What a Protease Propeptide Asks of an Antibody, Edit by Edit

The target is a protease propeptide/inhibitor from Saccharomycetales, and the sequence shown may be one domain of it. The binder is an antibody Fv, a heavy-chain and a light-chain variable domain. Residues are numbered sequentially along each chain as shown, not by an antibody scheme.

Target sequence: MSQPSKSSFIFRCKESTGDEELSKLKQDVVGKGGTITHEYTLFKGFAATLPEDSVTALEEHPHIEAVEKDQEVKIQ

Starting design, heavy chain then light chain: VH: EVQLVQSGPELKKPGASVKVSCKASGYSSTDLDMNWVRQAPGQGLEWMGWILSGGSRPTYADDFKGRFVFSLDTSVSTAYLQISSLKAEDTAVYYCERKQEPDNWGQGTLVTVSS VL: DIQVTQSPSSLSASVGDRVTITCITSTDVGYSLNWYQQKPGKVPKLLISGASSLQPGVPSRFSGSGSGTDFTLTISSLQPEDVATYYCLQNYGFLFTFGQGTKVEIK

In silico complex, binder last:
Amino acid sequence: MSQPSKSSFIFRCKESTGDEELSKLKQDVVGKGGTITHEYTLFKGFAATLPEDSVTALEEHPHIEAVEKDQEVKIQ
Amino acid sequence: EVQLVQSGPELKKPGASVKVSCKASGYSSTDLDMNWVRQAPGQGLEWMGWILSGGSRPTYADDFKGRFVFSLDTSVSTAYLQISSLKAEDTAVYYCERKQEPDNWGQGTLVTVSS
Amino acid sequence: DIQVTQSPSSLSASVGDRVTITCITSTDVGYSLNWYQQKPGKVPKLLISGASSLQPGVPSRFSGSGSGTDFTLTISSLQPEDVATYYCLQNYGFLFTFGQGTKVEIK
């Protein structure tokens, strides 16, 4: 059984998100097979690796403001 | 206590390059999430973009895509702003900033570009 | 990018006056709006985050309100030390925008 490929994503949560909701959201990400890789200080949010097809459902999560795929730096 | 100390003022000619440093102290060397903000003389604040220590690439505001490059060196707790192909309109004070409680701003670096 | 229009661009008021400054964003940013104060010759200072959350050490005469597209910073009783330029910043998503600033003076 092959596993879906995973990519790194940056999740921005709404400013109204409380600490308990943020923790539950991170737990949901882990429950979907994701790994939390970083927690940010510039905004409420975190980075995680997830299968790309799992991200679509999270983009509609009530506490998610925005999601962006973490892009590789292109070095010429 | 977190402190951001920026490199000193720069006087440059058009076409040159400059690299502004922003050294952070009083925190973990692996956490250098940083905003960059520009203020031209007598003008307002402009958000230039950010670089996240947990991300693979910086994010730039549209006006700052191209000649402006953010980087981090976590081994010396320092963020950098490099500006290439300098133009007279690049003359400004450049700030680094971290949002913490309380928020923390570098003292600013004046870059002057004139012929 | 989300446009931010701050008004007025400048104002002059007496000590003790109530001062209001507004920011309007081109799209709904929820509560993702900060207010900053920059006194002459100084670096900017965060006053209010998340539209209404007052930062530690900021006097209680400062308050913020609004959500969506319309936001207000209020100084309930202007003091001489409040002479500064005030900026809002929308920080929705991953691309942020400052308003153009409001210069506040004592007449």

Every structure and every outcome below was computed from models of the interface; none was measured in an experiment.

In the starting model, the heavy chain covers a greasy patch of the target: Trp50 and Leu52 rest on target Phe43, with Trp50, Asp33, Asn35 and Lys99 against Leu42. At one edge, heavy-chain Ser56 and Arg57 hydrogen-bond around target Asp70 and Gln71. The light chain sits over target Arg12 and Glu65. Its Asn91 and Gly93 make backbone hydrogen bonds there, Ser32 bonds to Glu65, and Phe94 nestles among Ile10, Arg12, Phe43, Ala66, Val67 and Glu68. This design is the first baseline, and each design below is compared with the best one so far.

1. Heavy-chain Gly55, in CDR-H2, only grazes target Tyr40 and Asp70. The edit is G55S, which adds a small polar side chain. Does a hydroxyl help here? Prediction: the edit is harmless but brings no real gain, so the baseline stays. Ser55 does hydrogen-bond to Asp70, and neighboring Leu52 now reaches Ile10. Perhaps one more polar contact at this edge is simply worth little.

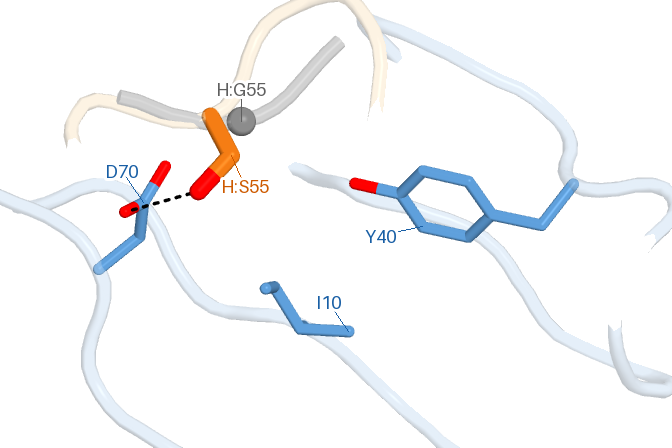
Close-up of heavy-chain G55S near target Ile10, Tyr40 and Asp70, with the old side chain in gray, the new one in orange and target residues in blue. Only one of the repeated predictions is pictured each time, with dashes for its possible hydrogen bonds; the text follows the consensus of the predictions, so the two can differ.

2. The next design pairs two heavy-chain edits, D33L/R57L. Asp33, in CDR-H1, lies against target Leu42; Arg57, in CDR-H2, hydrogen-bonds to Gln71 and lies along it. Can leucine stand in for both charged residues? Prediction: the pair ranks far worse, and the baseline stays. The model no longer places the binder with any confidence, so there are no new contacts to read. Leucine cannot replace the lost charge or hydrogen bonding, which may be the trouble, but the two edits cannot be told apart.

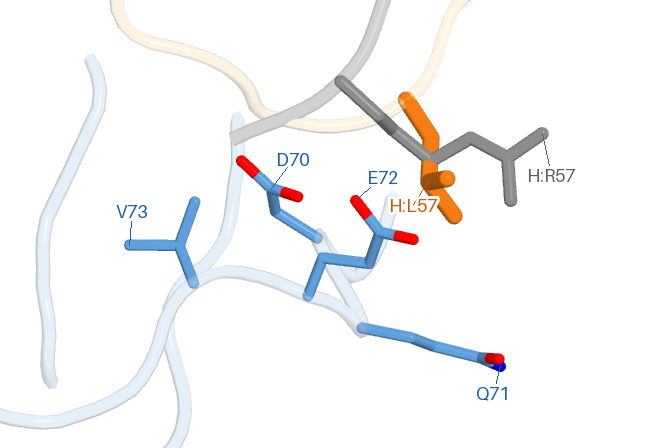
Close-up of heavy-chain R57L, with target Asp70, Gln71, Glu72 and Val73.

3. Light-chain Gly93, in CDR-L3, makes backbone hydrogen bonds to target Arg12 and Glu65. The edit is G93S. Will so small a side chain matter? Prediction: it is expected to hurt badly, and the baseline stays. The binding pose becomes uncertain, and the contacts do not explain why such a modest addition costs so much.

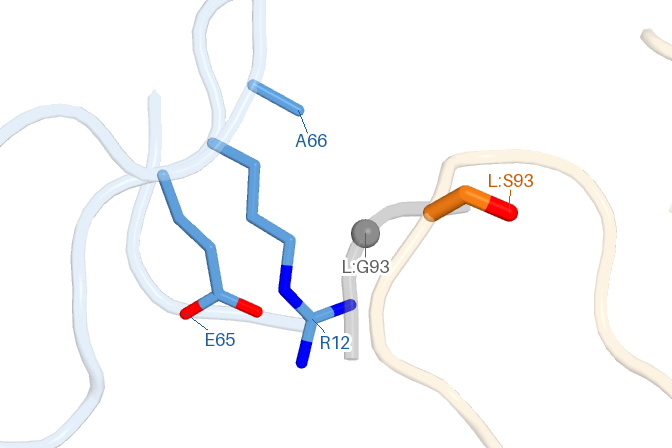
Close-up of light-chain G93S beside target Arg12, Glu65 and Ala66.

4. Three edits come together: heavy-chain W50L/K99M and light-chain F94E. Trp50 covers target Leu42 and Phe43, Lys99 touches Leu42, and Phe94 fills the pocket from Ile10 to Glu68. What happens when all three change? Prediction: binding is predicted to weaken greatly, and the baseline stays. No dependable pose remains. Glutamate puts a negative charge among greasy residues and near target Glu68, a plausible source of harm, though the other two edits may share the blame.

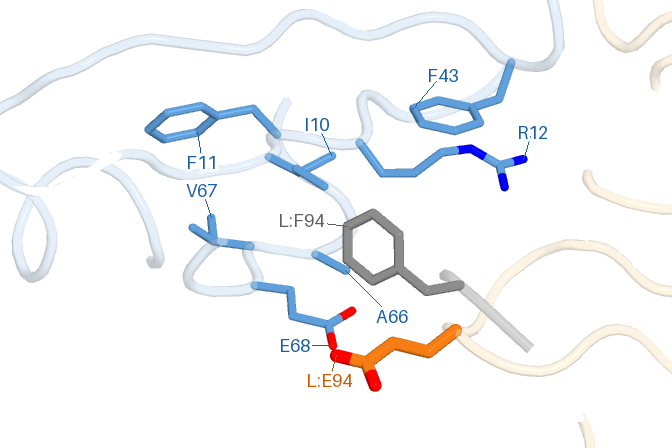
Close-up of light-chain F94E, laid onto the earlier design's pose, with target Ile10, Arg12, Phe43, Ala66 and Glu68 among the residues drawn.

5. Now heavy-chain S56K joins light-chain Y92E. Ser56 hydrogen-bonds to target Asp70 and to the backbone of Gln71, while Tyr92 lies against Glu65. Could a lysine near Asp70 pay for a glutamate near Glu65? Prediction: the design ranks far worse, and the baseline stays. The modelled pose is lost. Like charges repel, so Glu92 facing Glu65 is one likely problem, but the lysine's own effect is hidden.

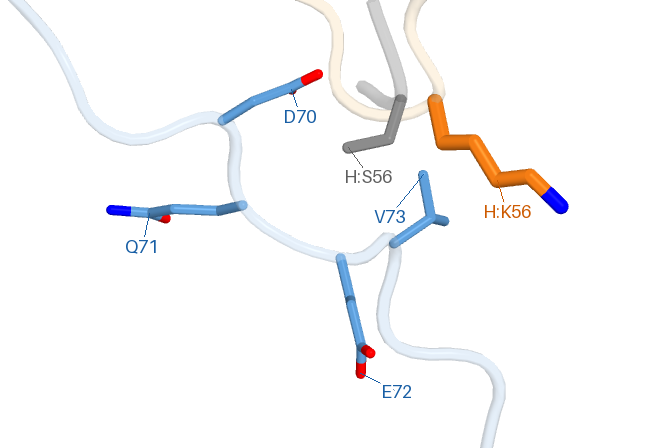
Close-up of heavy-chain S56K, laid onto the earlier design's pose, with target Asp70, Gln71, Glu72 and Val73.

6. Light-chain Gly93 is edited again, this time G93Y. The glycine still offers only its backbone bonds to target Arg12 and Glu65. Might a large aromatic ring find something to hold? Prediction: the edit is harmful, by a wide margin, and the baseline stays. Again there is no trustworthy pose. Bulk may contribute, but small serine fared just as badly here, so size alone is not a full account.

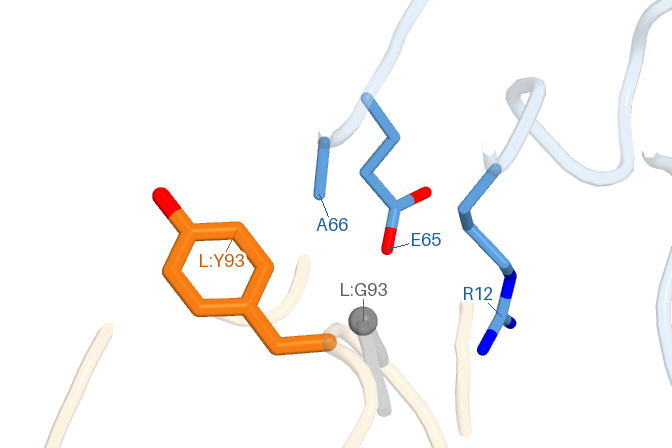
Close-up of light-chain G93Y with target Arg12, Glu65 and Ala66.

7. Light-chain Asn91, in CDR-L3, reaches target Arg12 through a backbone hydrogen bond. The edit is N91W. Is a broad aromatic side chain useful at this spot? Prediction: the design ranks about level, so the baseline stays. Trp91 keeps the backbone bond and spreads over Arg12, Glu15 and Phe43, and heavy-chain Arg57 gains a backbone bond to Asp70. Meanwhile light-chain Ser32 loses its bond to Glu65. The gains and the loss may roughly cancel.

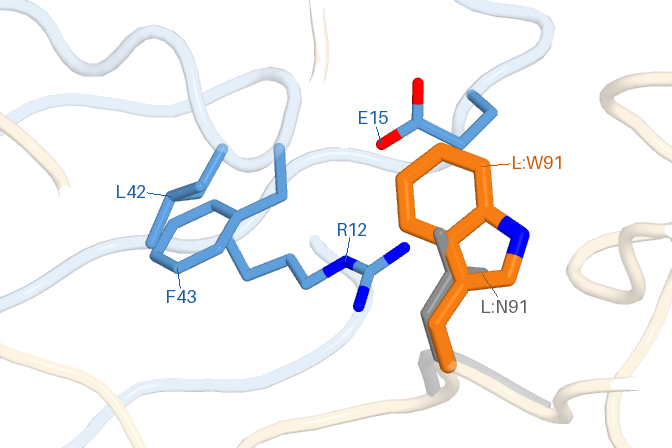
Close-up of light-chain N91W with target Arg12, Glu15, Leu42 and Phe43.

8. Three light-chain edits arrive at once, S32D/N91I/G93Q. Ser32 bonds to target Glu65, Asn91 to Arg12, and Gly93 to both through its backbone. Does this mix of charge, grease and length suit the site? Prediction: it is expected to help, and all three edits carry forward into a new baseline. Asp32 forms a salt bridge with Arg12 and bonds to the backbone of Glu15, despite sitting near like-charged Glu65. Ile91 and Gln93 keep the backbone bonds and add packing on Glu15 and on Glu65 and Ala66, respectively. Elsewhere, heavy-chain Arg57 pairs with Glu68 and light-chain Phe96 meets Phe43. Opposite charges meeting at Arg12 probably contribute, but the edits cannot be ranked against each other.

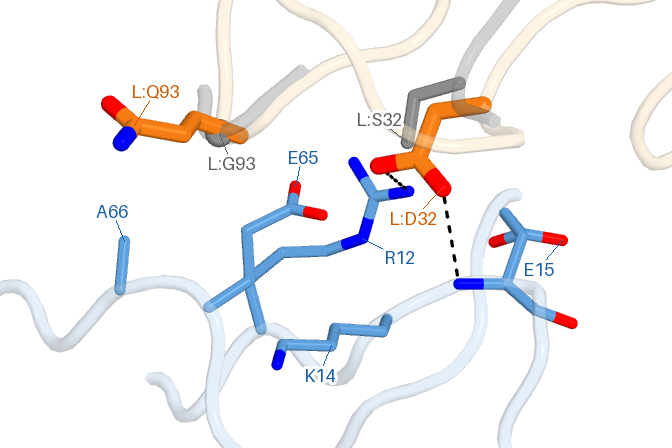
Close-up of light-chain S32D and G93Q with target Arg12, Lys14, Glu15, Glu65 and Ala66.

9. The next design combines heavy-chain R57N/E97L with light-chain D32Y. In the baseline, Arg57 has its salt bridge to target Glu68, Glu97 just brushes Leu42, and Asp32 holds Arg12 and Glu15. Are those charges needed? Prediction: the design ranks far worse, and the baseline stays. The pose is no longer reliable. Asparagine and tyrosine are uncharged, so both salt bridges go, a likely cost that cannot be divided among the three edits.

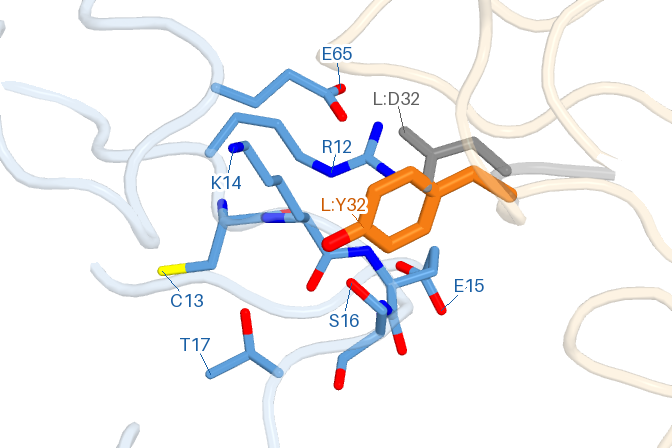
Close-up of light-chain D32Y, laid onto the earlier design's pose, with target Arg12, Glu15 and Glu65 among the residues drawn.

10. Heavy-chain G55K/E97G is tried with light-chain Y92F. Gly55 skims target Asp70, Glu97 skims Leu42, and Tyr92 lies on Glu65. Will a lysine find a partner on this acidic edge? Prediction: binding is predicted to weaken, and the baseline stays. Lys55 does pair with Glu68 and touches Ile10, but Arg57 gives up its own salt bridge to Glu68, so one charge pair may merely replace another. Phe92 still covers Glu65, and Gly97 still skims Leu42. Heavy-chain Asp31 and Ser53 gain hydrogen bonds around His38 to Tyr40, while Asp33 loses its bond to His38 and light-chain Phe96 leaves Phe43.

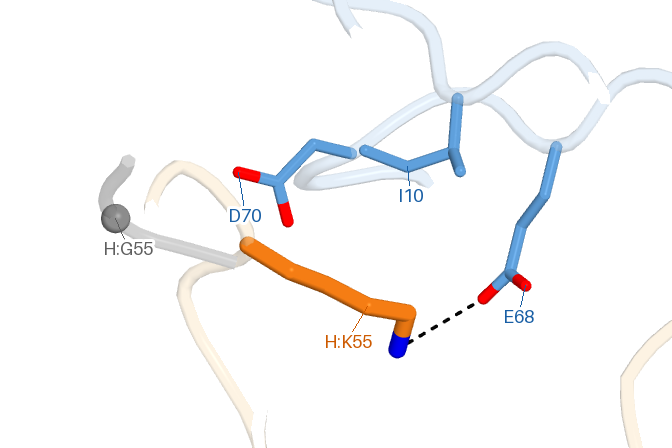
Close-up of heavy-chain G55K, with the old binder laid onto the new pose, near target Ile10, Glu68 and Asp70.

11. Three positions with little to do in the baseline change together: heavy-chain S56K/R98K and light-chain G50R. Ser56 has no lasting contact in this model, Arg98 grazes target Leu42, and Gly50 grazes Glu15. Are such quiet positions free to vary? Prediction: the set is harmful, severely so, and the baseline stays. The model settles on no clear pose, and the earlier contacts do not explain the size of the drop or point to one edit.

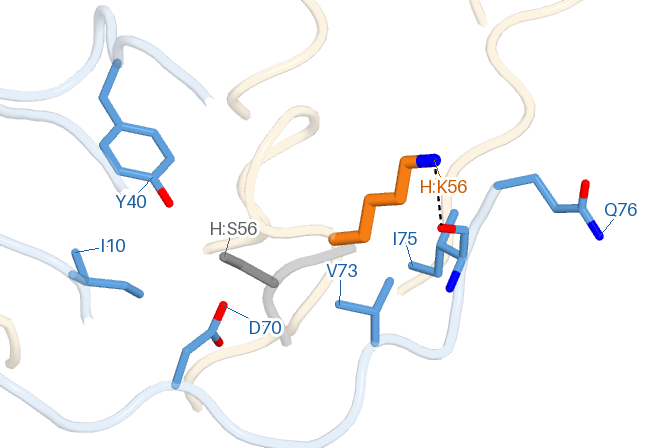
Close-up of heavy-chain S56K with target Ile10, Tyr40, Asp70, Val73, Ile75 and Gln76.

12. Two light-chain edits follow, Y31R/Q93P. Tyr31, in CDR-L1, rests on target Ser16; Gln93 bonds through its backbone to Arg12 and Glu65 and covers Glu65 and Ala66. Can proline hold that backbone position? Prediction: the design ranks worse, and the baseline stays. Pro93 keeps the bond to Arg12 but loses the one to Glu65, perhaps because proline's backbone has less hydrogen-bonding capacity. Arg31 finds no steady partner, Asp32 lets go of Glu15, and Phe96 leaves Phe43. The two edits' shares remain unknown.

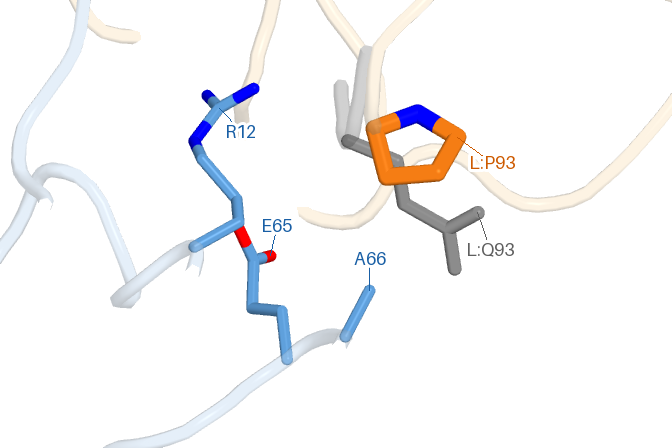
Close-up of light-chain Q93P with target Arg12, Glu65 and Ala66.

13. Heavy-chain D31E/R57P is combined with light-chain F94Q. Asp31 lightly touches target His38, Glu39 and Thr41; Arg57 pairs with Glu68; Phe94 packs against Ile10, Arg12, Ala66 and Glu68. Is a polar side chain of fair length enough in place of Phe94? Prediction: the design is expected to hurt binding badly, and the baseline stays. No firm pose survives. Glutamine is a poorer match than phenylalanine for greasy neighbors, which may matter, but proline also removes Arg57's charge.

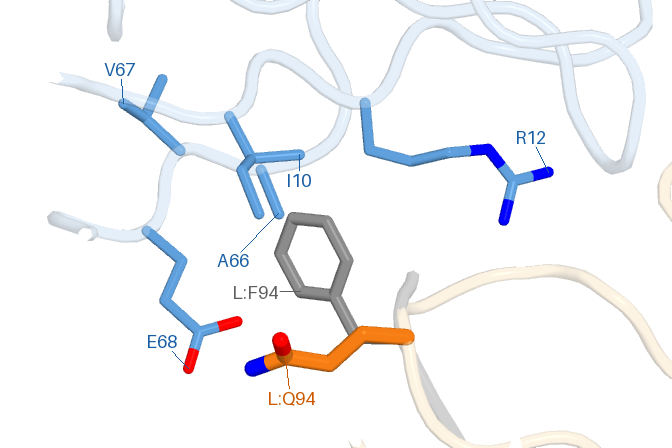
Close-up of light-chain F94Q, laid onto the earlier design's pose, with target Ile10, Arg12, Ala66, Val67 and Glu68.

14. Heavy-chain Trp50, in CDR-H2, lies over target Leu42 and Phe43. The single edit is W50F, one aromatic for a smaller one. Does the site miss the larger ring? Prediction: the edit is predicted to strengthen binding by a large margin, and W50F joins the baseline. Phe50 touches the same two residues, so the contact list does not explain the gain. A smaller ring that stays greasy may simply fit better.

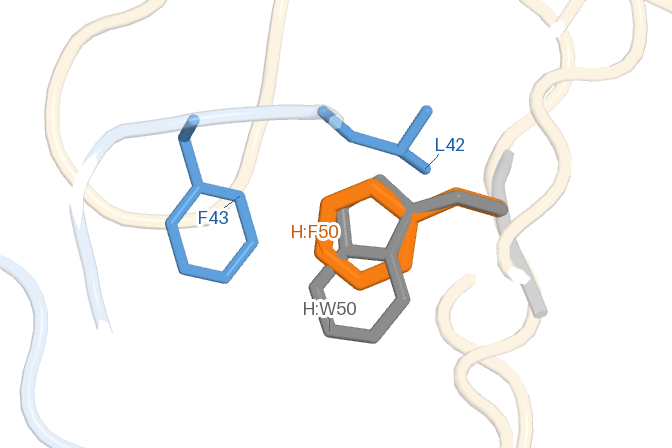
Close-up of heavy-chain W50F with target Leu42 and Phe43.

15. Light-chain I91N/Q93G returns two positions to their starting residues. Ile91 covers target Glu15, Gln93 covers Glu65 and Ala66, and both hold backbone hydrogen bonds. Are those backbone bonds sufficient alone? Prediction: the design ranks far worse, and the baseline stays. The backbone bonds all survive, but the side-chain packing goes, and its loss is a reasonable suspect. Other contacts slip too: heavy-chain Lys99 from Leu42, light-chain Tyr31 from Ser16, and Asp32 from the backbone of Glu15.

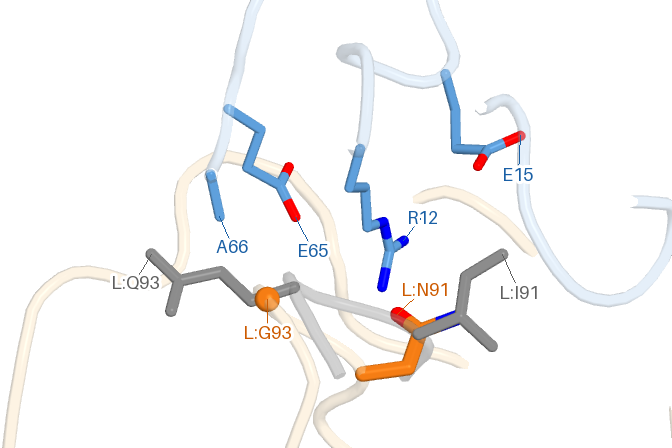
Close-up of light-chain I91N and Q93G with target Arg12, Glu15, Glu65 and Ala66.

16. Two heavy-chain CDR-H2 edits come next, S53I/G55V. Ser53 barely meets target His38, and Gly55 skims Asp70, Glu72 and Val73. Is there room for greasier side chains? Prediction: the pair ranks better, and both edits enter the baseline. Ile53 packs on His38 and makes a backbone bond to Tyr40, while Val55 reaches Ile10. Nearby, Asp31 bonds to His38 and to the backbone of Glu39, and Asp33 meets Tyr40. Added nonpolar contact is a likely benefit, shared between the edits in unknown proportion.

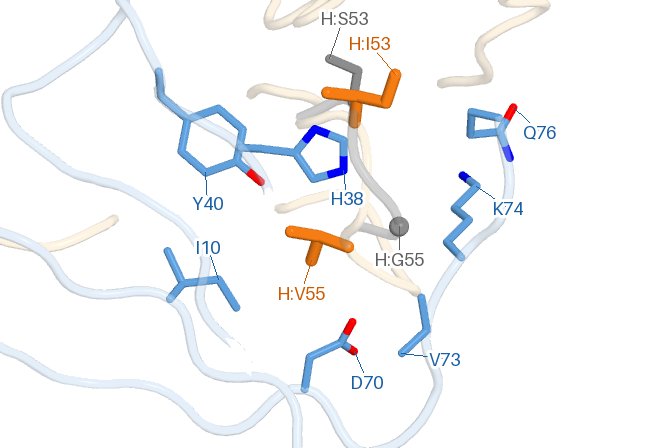
Close-up of heavy-chain S53I and G55V with target Ile10, His38, Tyr40 and Asp70 among the residues drawn.

17. Heavy-chain S56Y is paired with light-chain D32P. Ser56 now bonds to target Asp70 through both backbone and side chain; Asp32 still holds Arg12 and Glu15. Can the site spare either one? Prediction: the pair is harmful, by a wide margin, and the baseline stays. Tyr56 keeps its backbone bond and lies on Gln71, but Pro32 only skims Arg12 and Glu65. Proline has no charge to offer Arg12, a probable loss. Heavy-chain Asp31 also loses its contacts with His38 and Glu39, though Leu52 gains Ile10.

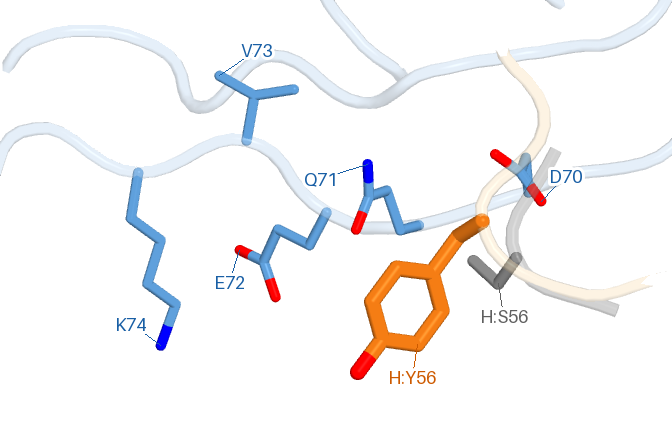
Close-up of heavy-chain S56Y with target Asp70, Gln71, Glu72, Val73 and Lys74.

18. Heavy-chain D33L is now tested alone. In this baseline Asp33 packs on target Tyr40, Thr41 and Leu42, hydrogen-bonds to Thr41, and bonds to the backbone of both Thr41 and Leu42. Would a greasy side chain do as well beside Leu42? Prediction: the edit ranks far worse, and the baseline stays. The pose is lost. Leucine's side chain cannot form hydrogen bonds, which probably matters where aspartate makes several.

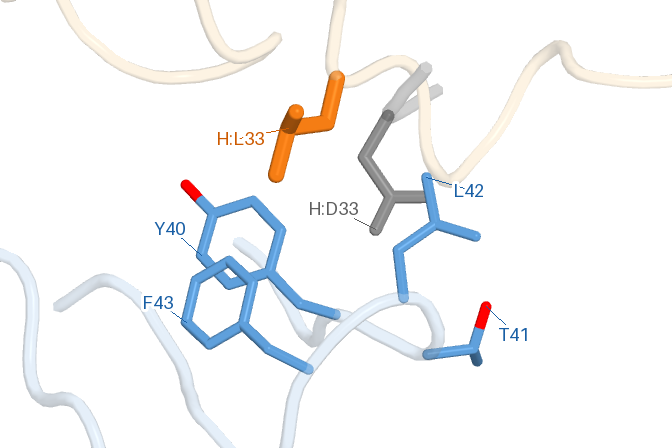
Close-up of heavy-chain D33L with target Tyr40, Thr41, Leu42 and Phe43.

The best design overall is therefore the one reached with S53I/G55V. It carries heavy-chain W50F/S53I/G55V and light-chain S32D/N91I/G93Q, and it is predicted to bind far better than the starting design, with a confidently modelled interface.

Final design, heavy chain then light chain: VH: EVQLVQSGPELKKPGASVKVSCKASGYSSTDLDMNWVRQAPGQGLEWMGFILIGVSRPTYADDFKGRFVFSLDTSVSTAYLQISSLKAEDTAVYYCERKQEPDNWGQGTLVTVSS VL: DIQVTQSPSSLSASVGDRVTITCITSTDVGYDLNWYQQKPGKVPKLLISGASSLQPGVPSRFSGSGSGTDFTLTISSLQPEDVATYYCLQIYQFLFTFGQGTKVEIK

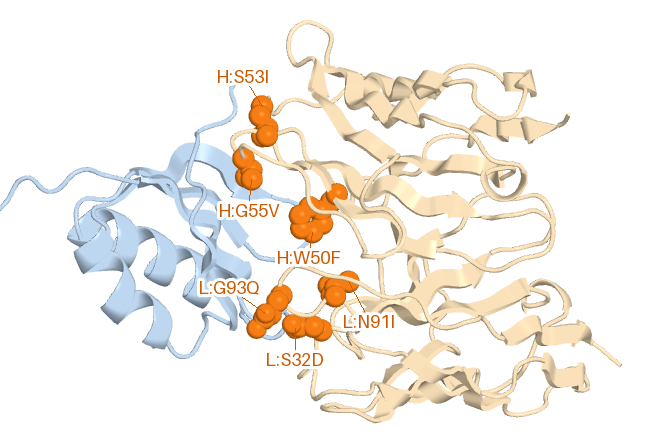
The whole final complex, with the target in pale blue, the binder in pale orange, and the side chains that differ from the start as orange spheres.

What does this target want from a binder? The predictions favor a greasy, well-fitted center. Heavy-chain position 50 does best with phenylalanine over target Leu42 and Phe43, the clearest single gain. Light-chain Phe94 belongs among Ile10, Ala66 and their neighbors; glutamate and glutamine there appeared only in failing sets. Nonpolar residues at heavy-chain 53 and 55 look useful as a pair, whereas serine at 55 changed little.

Around that center, the predictions favor matched polarity. Heavy-chain Asp33 should stay, since leucine alone was enough to undo the pose. An aspartate at light-chain 32 suits Arg12, and tyrosine or proline there came only with large losses, though always beside other edits. Ser56 is best left alone on similar, equally shared evidence.

Light-chain 91 and 93 need their backbone bonds and seem to gain from side-chain packing as well. Isoleucine and glutamine served well together, but serine or tyrosine alone at 93 was harmful in the starting design, so that position calls for caution. Above all, avoid placing negative charge beside Glu65 or Glu68 without a positive partner such as Arg12, and avoid trading away hydrogen bonds for grease at the polar rim.